Client: My target is the bacterial thiosulfate sulfurtransferase GlpE, at a site spanning strands, helices and loops.

The target sequence is MAPKHGERFVELCDSVRGQIRECTVADVHAKLEQGQEILLFDVREDHEWEKGHIPQSQHLGKGIIERDIEEKVPDPEAEVYLYCGGGYRSALAAENLQKMGYRNVISMDGGFRGWKEAGYAVET

My starting nanobody is QVQLQESGGGLVQAGGSLRLSCAASGNFDNIPGDGWYRQAPGKEREFVAGINQYHDHYADSVKGRFTISRDNAKNTVYLQMNSLKPEDTAVYYCAAEGSRIDEDYWGQGTQVTVSS

Modelled complex:
Amino acid sequence: MAPKHGERFVELCDSVRGQIRECTVADVHAKLEQGQEILLFDVREDHEWEKGHIPQSQHLGKGIIERDIEEKVPDPEAEVYLYCGGGYRSALAAENLQKMGYRNVISMDGGFRGWKEAGYAVET
Amino acid sequence: QVQLQESGGGLVQAGGSLRLSCAASGNFDNIPGDGWYRQAPGKEREFVAGINQYHDHYADSVKGRFTISRDNAKNTVYLQMNSLKPEDTAVYYCAAEGSRIDEDYWGQGTQVTVSS
Repeated sequence: MAPKHGERFVELCDSVRGQIRECTVADVHAKLEQGQEILLFDVREDHEWEKGHIPQSQHLGKGIIERDIEEKVPDPEAEVYLYCGGGYRSALAAENLQKMGYRNVISMDGGFRGWKEAGYAVET
Repeated sequence: QVQLQESGGGLVQAGGSLRLSCAASGNFDNIPGDGWYRQAPGKEREFVAGINQYHDHYADSVKGRFTISRDNAKNTVYLQMNSLKPEDTAVYYCAAEGSRIDEDYWGQGTQVTVSS
């Protein structure tokens, strides 16, 4: 069951979603099935990552991604995919990376919950 | 939907300038950014310049020579190309990024030819 979000949080996230780029879980899955190497970051908390995550993803929590992304992705032109549980935290992170000059940041709508609901592979 | 129409291409001598325009029509809700791309014969399409609400961005090969800008009142994106080189010869495409990655919109392209 998807978590119930507070109205102020939803409003904040909705305010950025028209100004960021999003994809579906199927879009990311298709890229991985085609053997594409993509920069895919899980912005969830440590305990969420440890319980399961998307294969080939890297963990970079929402609380630290702005601080650490330049070391992991020094090229601001690189294509970067972000996901969280449902697509809310990752939308906010995507906006902040845009502010930092990353021009190809995509938030995966549906998040890890949508990934599992689709029956796609999970790694621990 | 969004429709894009490029104009301003043509033949120019090396060292000259051209200004490309990309007029957009249709529903512009949720357009995170705009860009210019180019494709020379036998080459892959490559990024030239992009603009969003925070920054403009340029390929290294055009930095300092090209400037992207947007007139929101006219829904038009411009590419000012100065100090043109024969290597800039290509078909130039404008693009509007939809909020979904499968909803990008492309113009039909305008030819730029730079003679030496």

Consultant: Every structure and outcome here is computed, and none is measured. Numbering is sequential along each chain, without an antibody scheme. Substitutions are in the binder, and their contact partners belong to the target. Each round builds on the best design so far, the template.

Client: What about His55Val, Glu97Arg, Ser99Leu and Ile101Val?

Consultant: His55 contacts target Lys99 and Gly101, Glu97 meets Arg21, and Ser99 and Ile101 pair with Glu22's backbone, Ile101 also touching Arg21, Cys23 and Ile106. Computed binding goes up, making this the template. Val55 loosens, Arg97 reaches Asn104, Leu99 covers Gly18 through Ile20, and Val101 adds Tyr81. Better nonpolar packing may contribute.

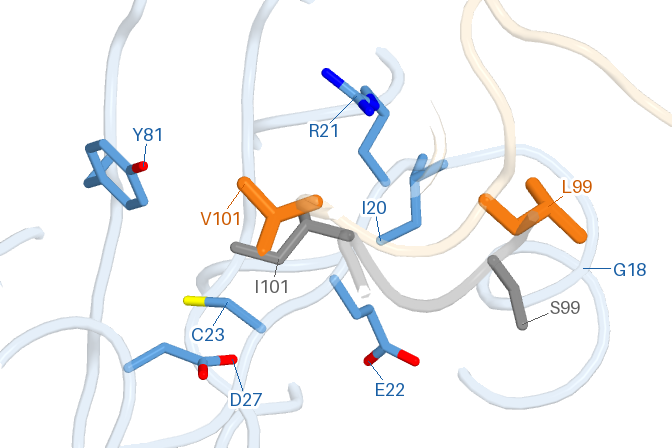
Ile101Val and Ser99Leu near target Glu22 and Tyr81, with old side chains gray, new ones orange and target residues blue. Each close-up shows one of several predicted models, with close polar atoms joined by dashes; the description keeps to bonds found in a majority of the models.

Client: Asp34Glu, Ile51Gln, Arg100Tyr and Val101Asn?

Consultant: Asp34 and, faintly, Ile51 touch target Arg103; Arg100 forms a salt bridge with Asp27; Val101 rests against Cys23, Tyr81 and Ile106. The calculation strongly disfavors the set, giving no reliable placement. Polar asparagine may suit that nonpolar patch poorly.

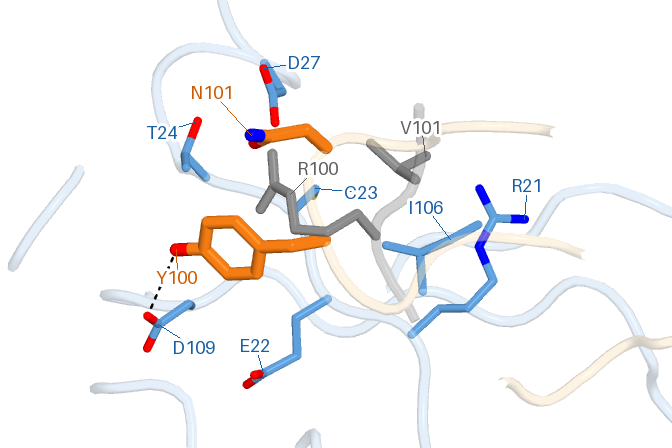
Val101Asn and Arg100Tyr near target Asp27 and Ile106.

Client: Arg100Gly and Glu103Val?

Consultant: Arg100 pairs with target Asp27, while Glu103 grazes Arg21. Computed binding drops sharply. Gly100 keeps a backbone hydrogen bond to Arg21, so the lost salt bridge or a floppier loop may matter.

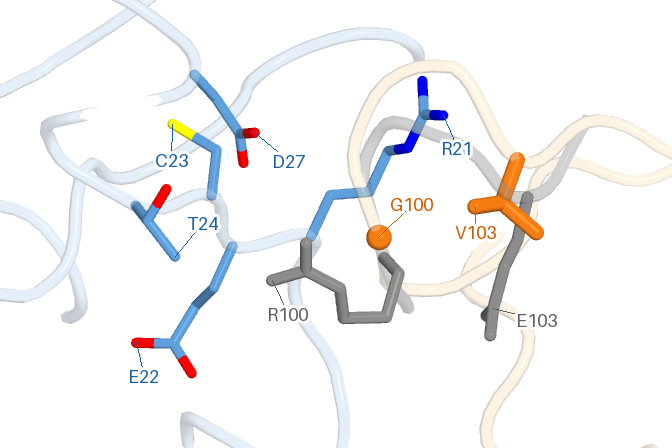
Arg100Gly and Glu103Val near target Arg21 and Asp27.

Client: Gly50Asp, Gln53Thr, His57Met and Val101Glu?

Consultant: Gly50 and Gln53 skim target Arg103 and Gln19, His57 meets Pro76, and Val101 occupies the nonpolar patch. These are expected to hurt greatly, and the complex becomes uncertain. Burying glutamate's charge is one plausible cost.

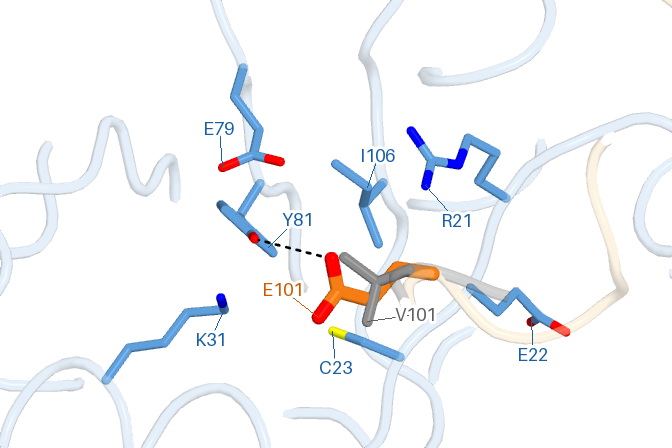
Val101Glu near target Cys23, Tyr81 and Ile106.

Client: Pro32Val and Gln53Ile?

Consultant: Pro32 lies against target Ile20 and Arg21, while Gln53 hardly reaches Gln19. The pair is favored by the calculation and carried forward. Both new side chains rest on Gln19, suggesting a closer fit to that loop.

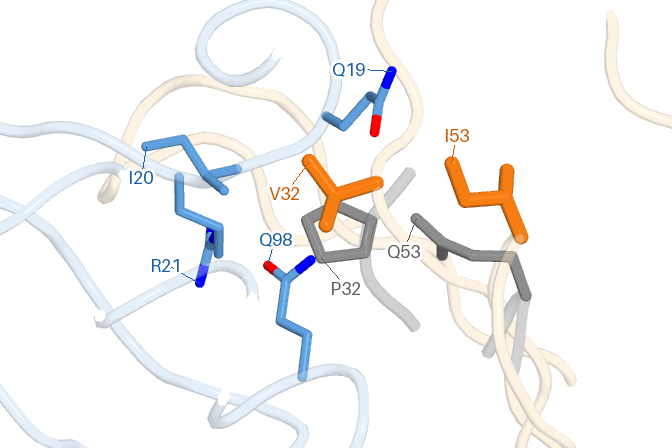
Pro32Val and Gln53Ile near target Gln19, Ile20 and Arg21.

Client: His57Leu, Arg97Thr, Leu99Trp and Arg100Asp?

Consultant: The old residues contact target Gly101, Asn104, Gly18 and Asp27, respectively. Computed binding falls steeply, with no dependable arrangement. Asp100 could repel the aspartate that arginine attracts.

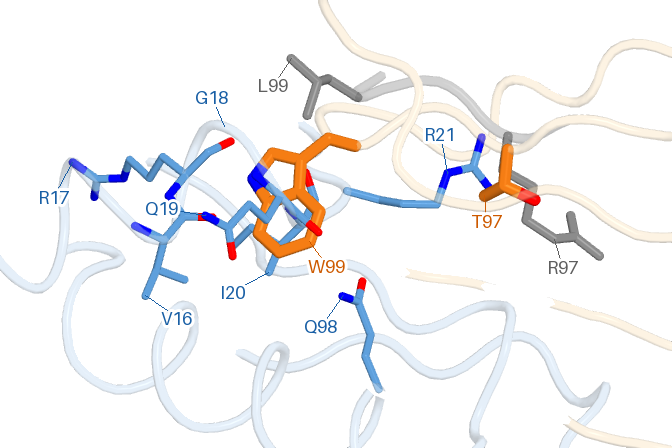
Arg97Thr and Leu99Trp, overlaid on the template's pose, near target Gly18 and Arg21.

Client: Asn52Leu, Arg97Trp, Leu99Trp and Val101Gln?

Consultant: Asn52 hydrogen-bonds to target Gln98's backbone; the others touch Arg21, Gly18 and the nonpolar patch. This round is heavily disfavored, its geometry unresolved. Two tryptophans might crowd the binder's CDR3 loop.

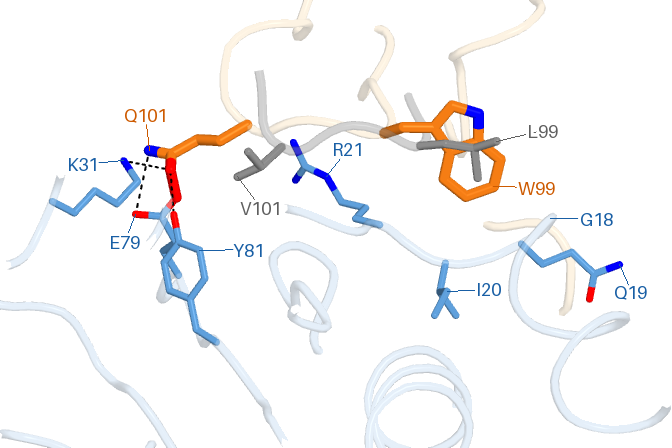
Val101Gln and Leu99Trp near target Gly18 and Tyr81.

Client: Val32Asn, Tyr54Gln, Leu99His and Glu103Tyr?

Consultant: Val32 covers target Gln19 through Arg21, Tyr54 hydrogen-bonds to Gln19 and Glu95, Leu99 meets Gly18, and Glu103's backbone bonds to Arg21. Computed binding goes far down. New contacts are uncertain, but losing nonpolar surface may be costly.

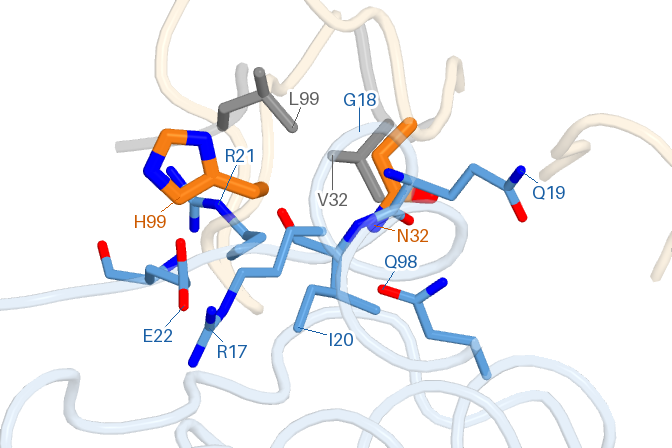
Leu99His and Val32Asn, overlaid on the template's pose, near target Gly18 and Gln19.

Client: Arg100Lys and Asp104Glu?

Consultant: The originals form salt bridges with target Asp27 and Arg21. The swap is expected to hurt. Both bridges disappear although the charges are preserved, so side-chain length and shape probably matter.

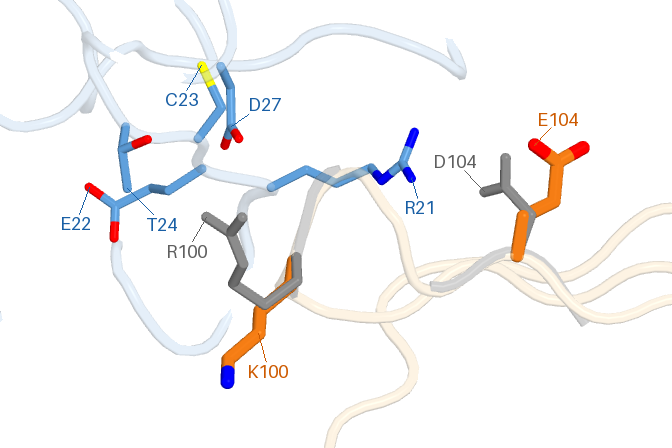
Arg100Lys and Asp104Glu near target Arg21 and Asp27.

Client: Asp34Met, His57Ile, Leu99Pro and Glu103Asp?

Consultant: Asp34 currently lacks a stable partner; the others touch target Gly101, Gly18 and Arg21. Computed binding is essentially unchanged, and the template stays. Met34 and Ile57 reach Arg103, while Pro99 loses Gly18 but keeps its backbone bond with Glu22. Gains and losses may cancel.

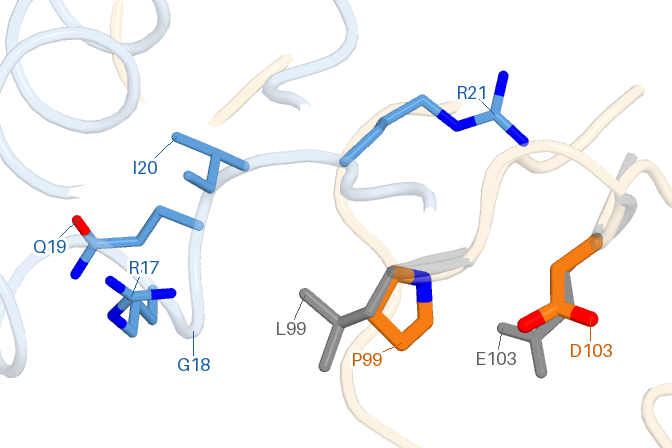
Leu99Pro and Glu103Asp near target Gly18 and Arg21.

Client: Tyr54Gly, Arg97His, Gly98Thr and Arg100Phe?

Consultant: Tyr54 lies along target Glu95, Gln98 and Lys99, and the rest all contact Arg21. The calculation strongly disfavors this combination and cannot place it reliably. Removing both the tyrosine ring and Asp27's partner could explain that.

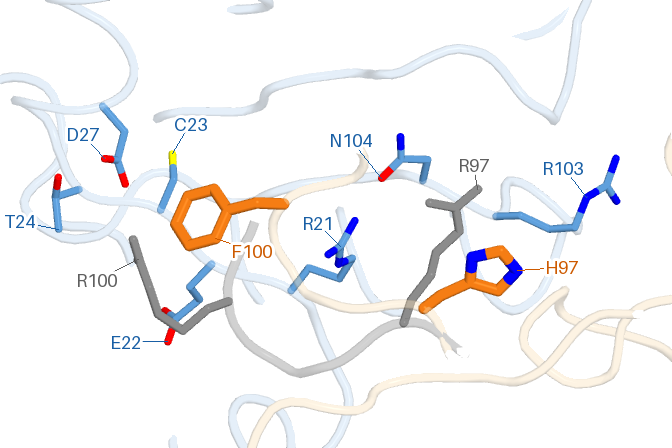
Arg100Phe and Arg97His, overlaid on the template's pose, near target Arg21 and Asp27.

Client: Gly98Leu and Asp104Asn?

Consultant: Both originals engage target Arg21, Gly98 through its backbone and Asp104 through charge. Computed binding plunges. Leu98 keeps the backbone bond, while Asn104 offers only a neutral hydrogen bond. Lost charge pairing or strain from replacing glycine could be responsible.

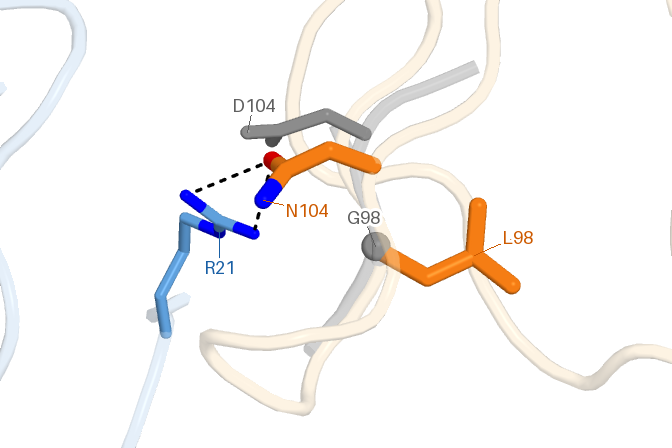
Gly98Leu and Asp104Asn near target Arg21.

Client: Val32Tyr and Arg100Tyr?

Consultant: Val32 sits against target Gln19 through Arg21, and Arg100 bridges to Asp27. The pair is expected to hurt badly, leaving no trustworthy complex. Tyrosine may be too large at 32, and it lacks arginine's charge at 100.

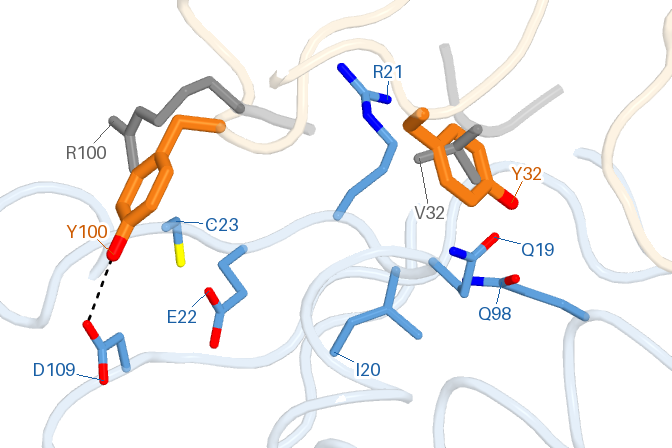
Val32Tyr and Arg100Tyr near target Gln19, Arg21 and Glu22.

Client: Asn52Ser and Val55Lys?

Consultant: Asn52 bonds to target Gln98's backbone, and Val55 leans on Lys99. This is strongly disfavored by the calculation. Ser52 loses the bond, perhaps being too short, and Lys55 only brushes Lys99, whose like charge may repel it.

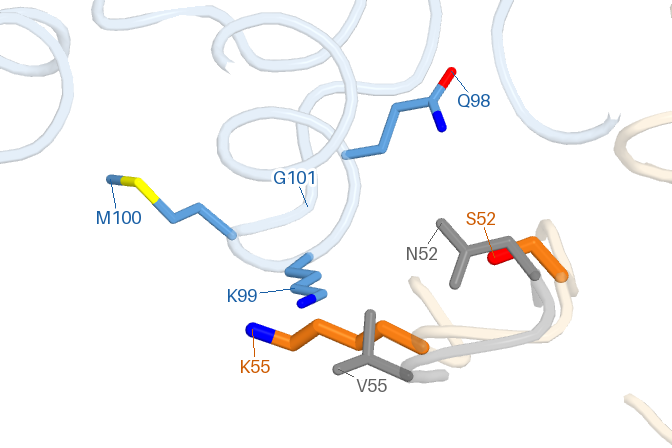
Val55Lys and Asn52Ser near target Gln98 and Lys99.

Client: Asn52His, Arg97Tyr, Arg100Tyr and Val101Glu?

Consultant: The existing partners include target Gln98, Arg21, Asp27 and Ile106, respectively. Computed binding goes down sharply, without a credible placement. Losing the salt bridge while charging the nonpolar patch probably contributes.

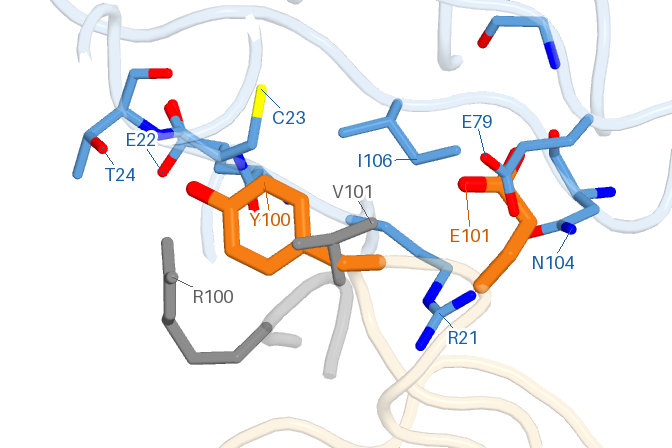
Val101Glu and Arg100Tyr, overlaid on the template's pose, near target Cys23 and Ile106.

Client: Tyr54Thr, Arg100Lys, Asp102Gln and Asp104Tyr?

Consultant: Tyr54 bonds to target Glu95, Asp102 grazes Arg21, and Arg100 and Asp104 supply salt bridges. The set is expected to hurt severely. Its contacts are unclear, though both bridges are plausibly at risk.

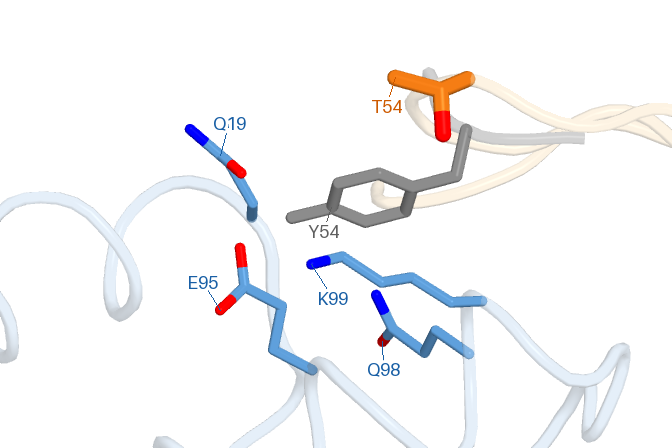
Tyr54Thr, overlaid on the template's pose, near target Glu95, Gln98 and Lys99.

Client: Asn52Pro, Leu99Gln, Val101Ala and Glu103Gln?

Consultant: The originals meet target Gln98, Gly18, the nonpolar patch and Arg21. The calculation heavily disfavors the change. Gln99 gains a bond to Arg17's backbone, but Pro52 loses its hydrogen bond and Ala101 leaves Cys23 and Tyr81, possibly underfilling the patch.

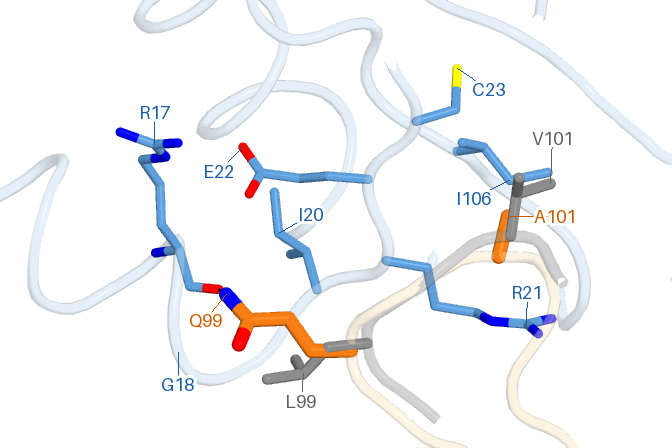
Val101Ala and Leu99Gln near target Arg17, Cys23 and Ile106.

Client: Gly33Asp and His57Thr?

Consultant: Gly33 has no lasting contact, and His57 rests on target Gly101. Together these are expected to help, and they enter the template. Asp33 forms a salt bridge with Arg103, while Thr57 makes only glancing contact. The bridge is a likely contributor, though neither substitution is tested alone.

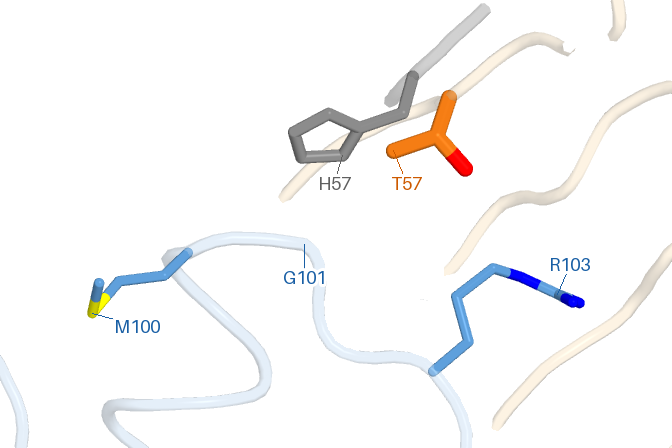
His57Thr near target Gly101 and Arg103.

Client: Val55Gly and Arg97Leu?

Consultant: Val55 skims target Gln98, Lys99 and Gly101; Arg97 lies against Arg21 and Asn104 despite nearby positive charges. Computed binding goes far down. Gly55 loses contact, Leu97 scarcely reaches Arg21 and Arg103, and binder Tyr37 and Asn52 lose hydrogen bonds, suggesting a wider shift.

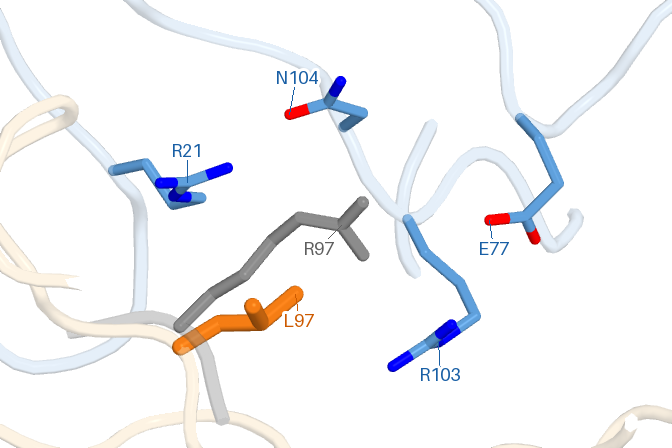
Arg97Leu near target Arg21, Arg103 and Asn104.

Client: Which design comes out best?

Consultant: The template from round eighteen, with predicted binding far above the start. It carries Pro32Val, Gly33Asp, Gln53Ile, His55Val, His57Thr, Glu97Arg, Ser99Leu and Ile101Val.

Its sequence is QVQLQESGGGLVQAGGSLRLSCAASGNFDNIVDDGWYRQAPGKEREFVAGINIYVDTYADSVKGRFTISRDNAKNTVYLQMNSLKPEDTAVYYCAARGLRVDEDYWGQGTQVTVSS

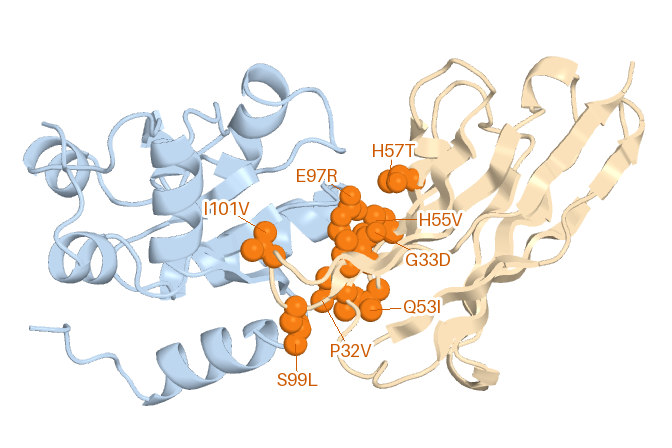
The final complex, target pale blue and binder pale orange, with side chains changed from the start as orange spheres.

Client: What does this target want from a binder?

Consultant: The predictions favor a CDR3 backbone hydrogen-bonded along target Arg21 and Glu22, with compact, nonpolar Val101 against Cys23, Tyr81 and Ile106. They favor aspartates at binder 33 and 104, facing target Arg103 and Arg21, and branched nonpolar residues at 32 and 53 beside Gln19. Binder Asn52 and Tyr54 supply hydrogen bonds and an aromatic surface to the helix bearing target Glu95 and Gln98, while framework Tyr37 and Phe47 meet Glu77 and Arg103.

They also favor keeping binder Arg97, Gly98 and Arg100, although Arg100's salt bridge is absent from the final model, so contacts do not fully explain that preference. Because substitutions come in groups, individual lessons remain inferences. The predictions argue against polar, charged or undersized residues at binder 101, bulk at 32 or 98, positive charge at 55, and assuming that a side chain of the same charge preserves a salt bridge.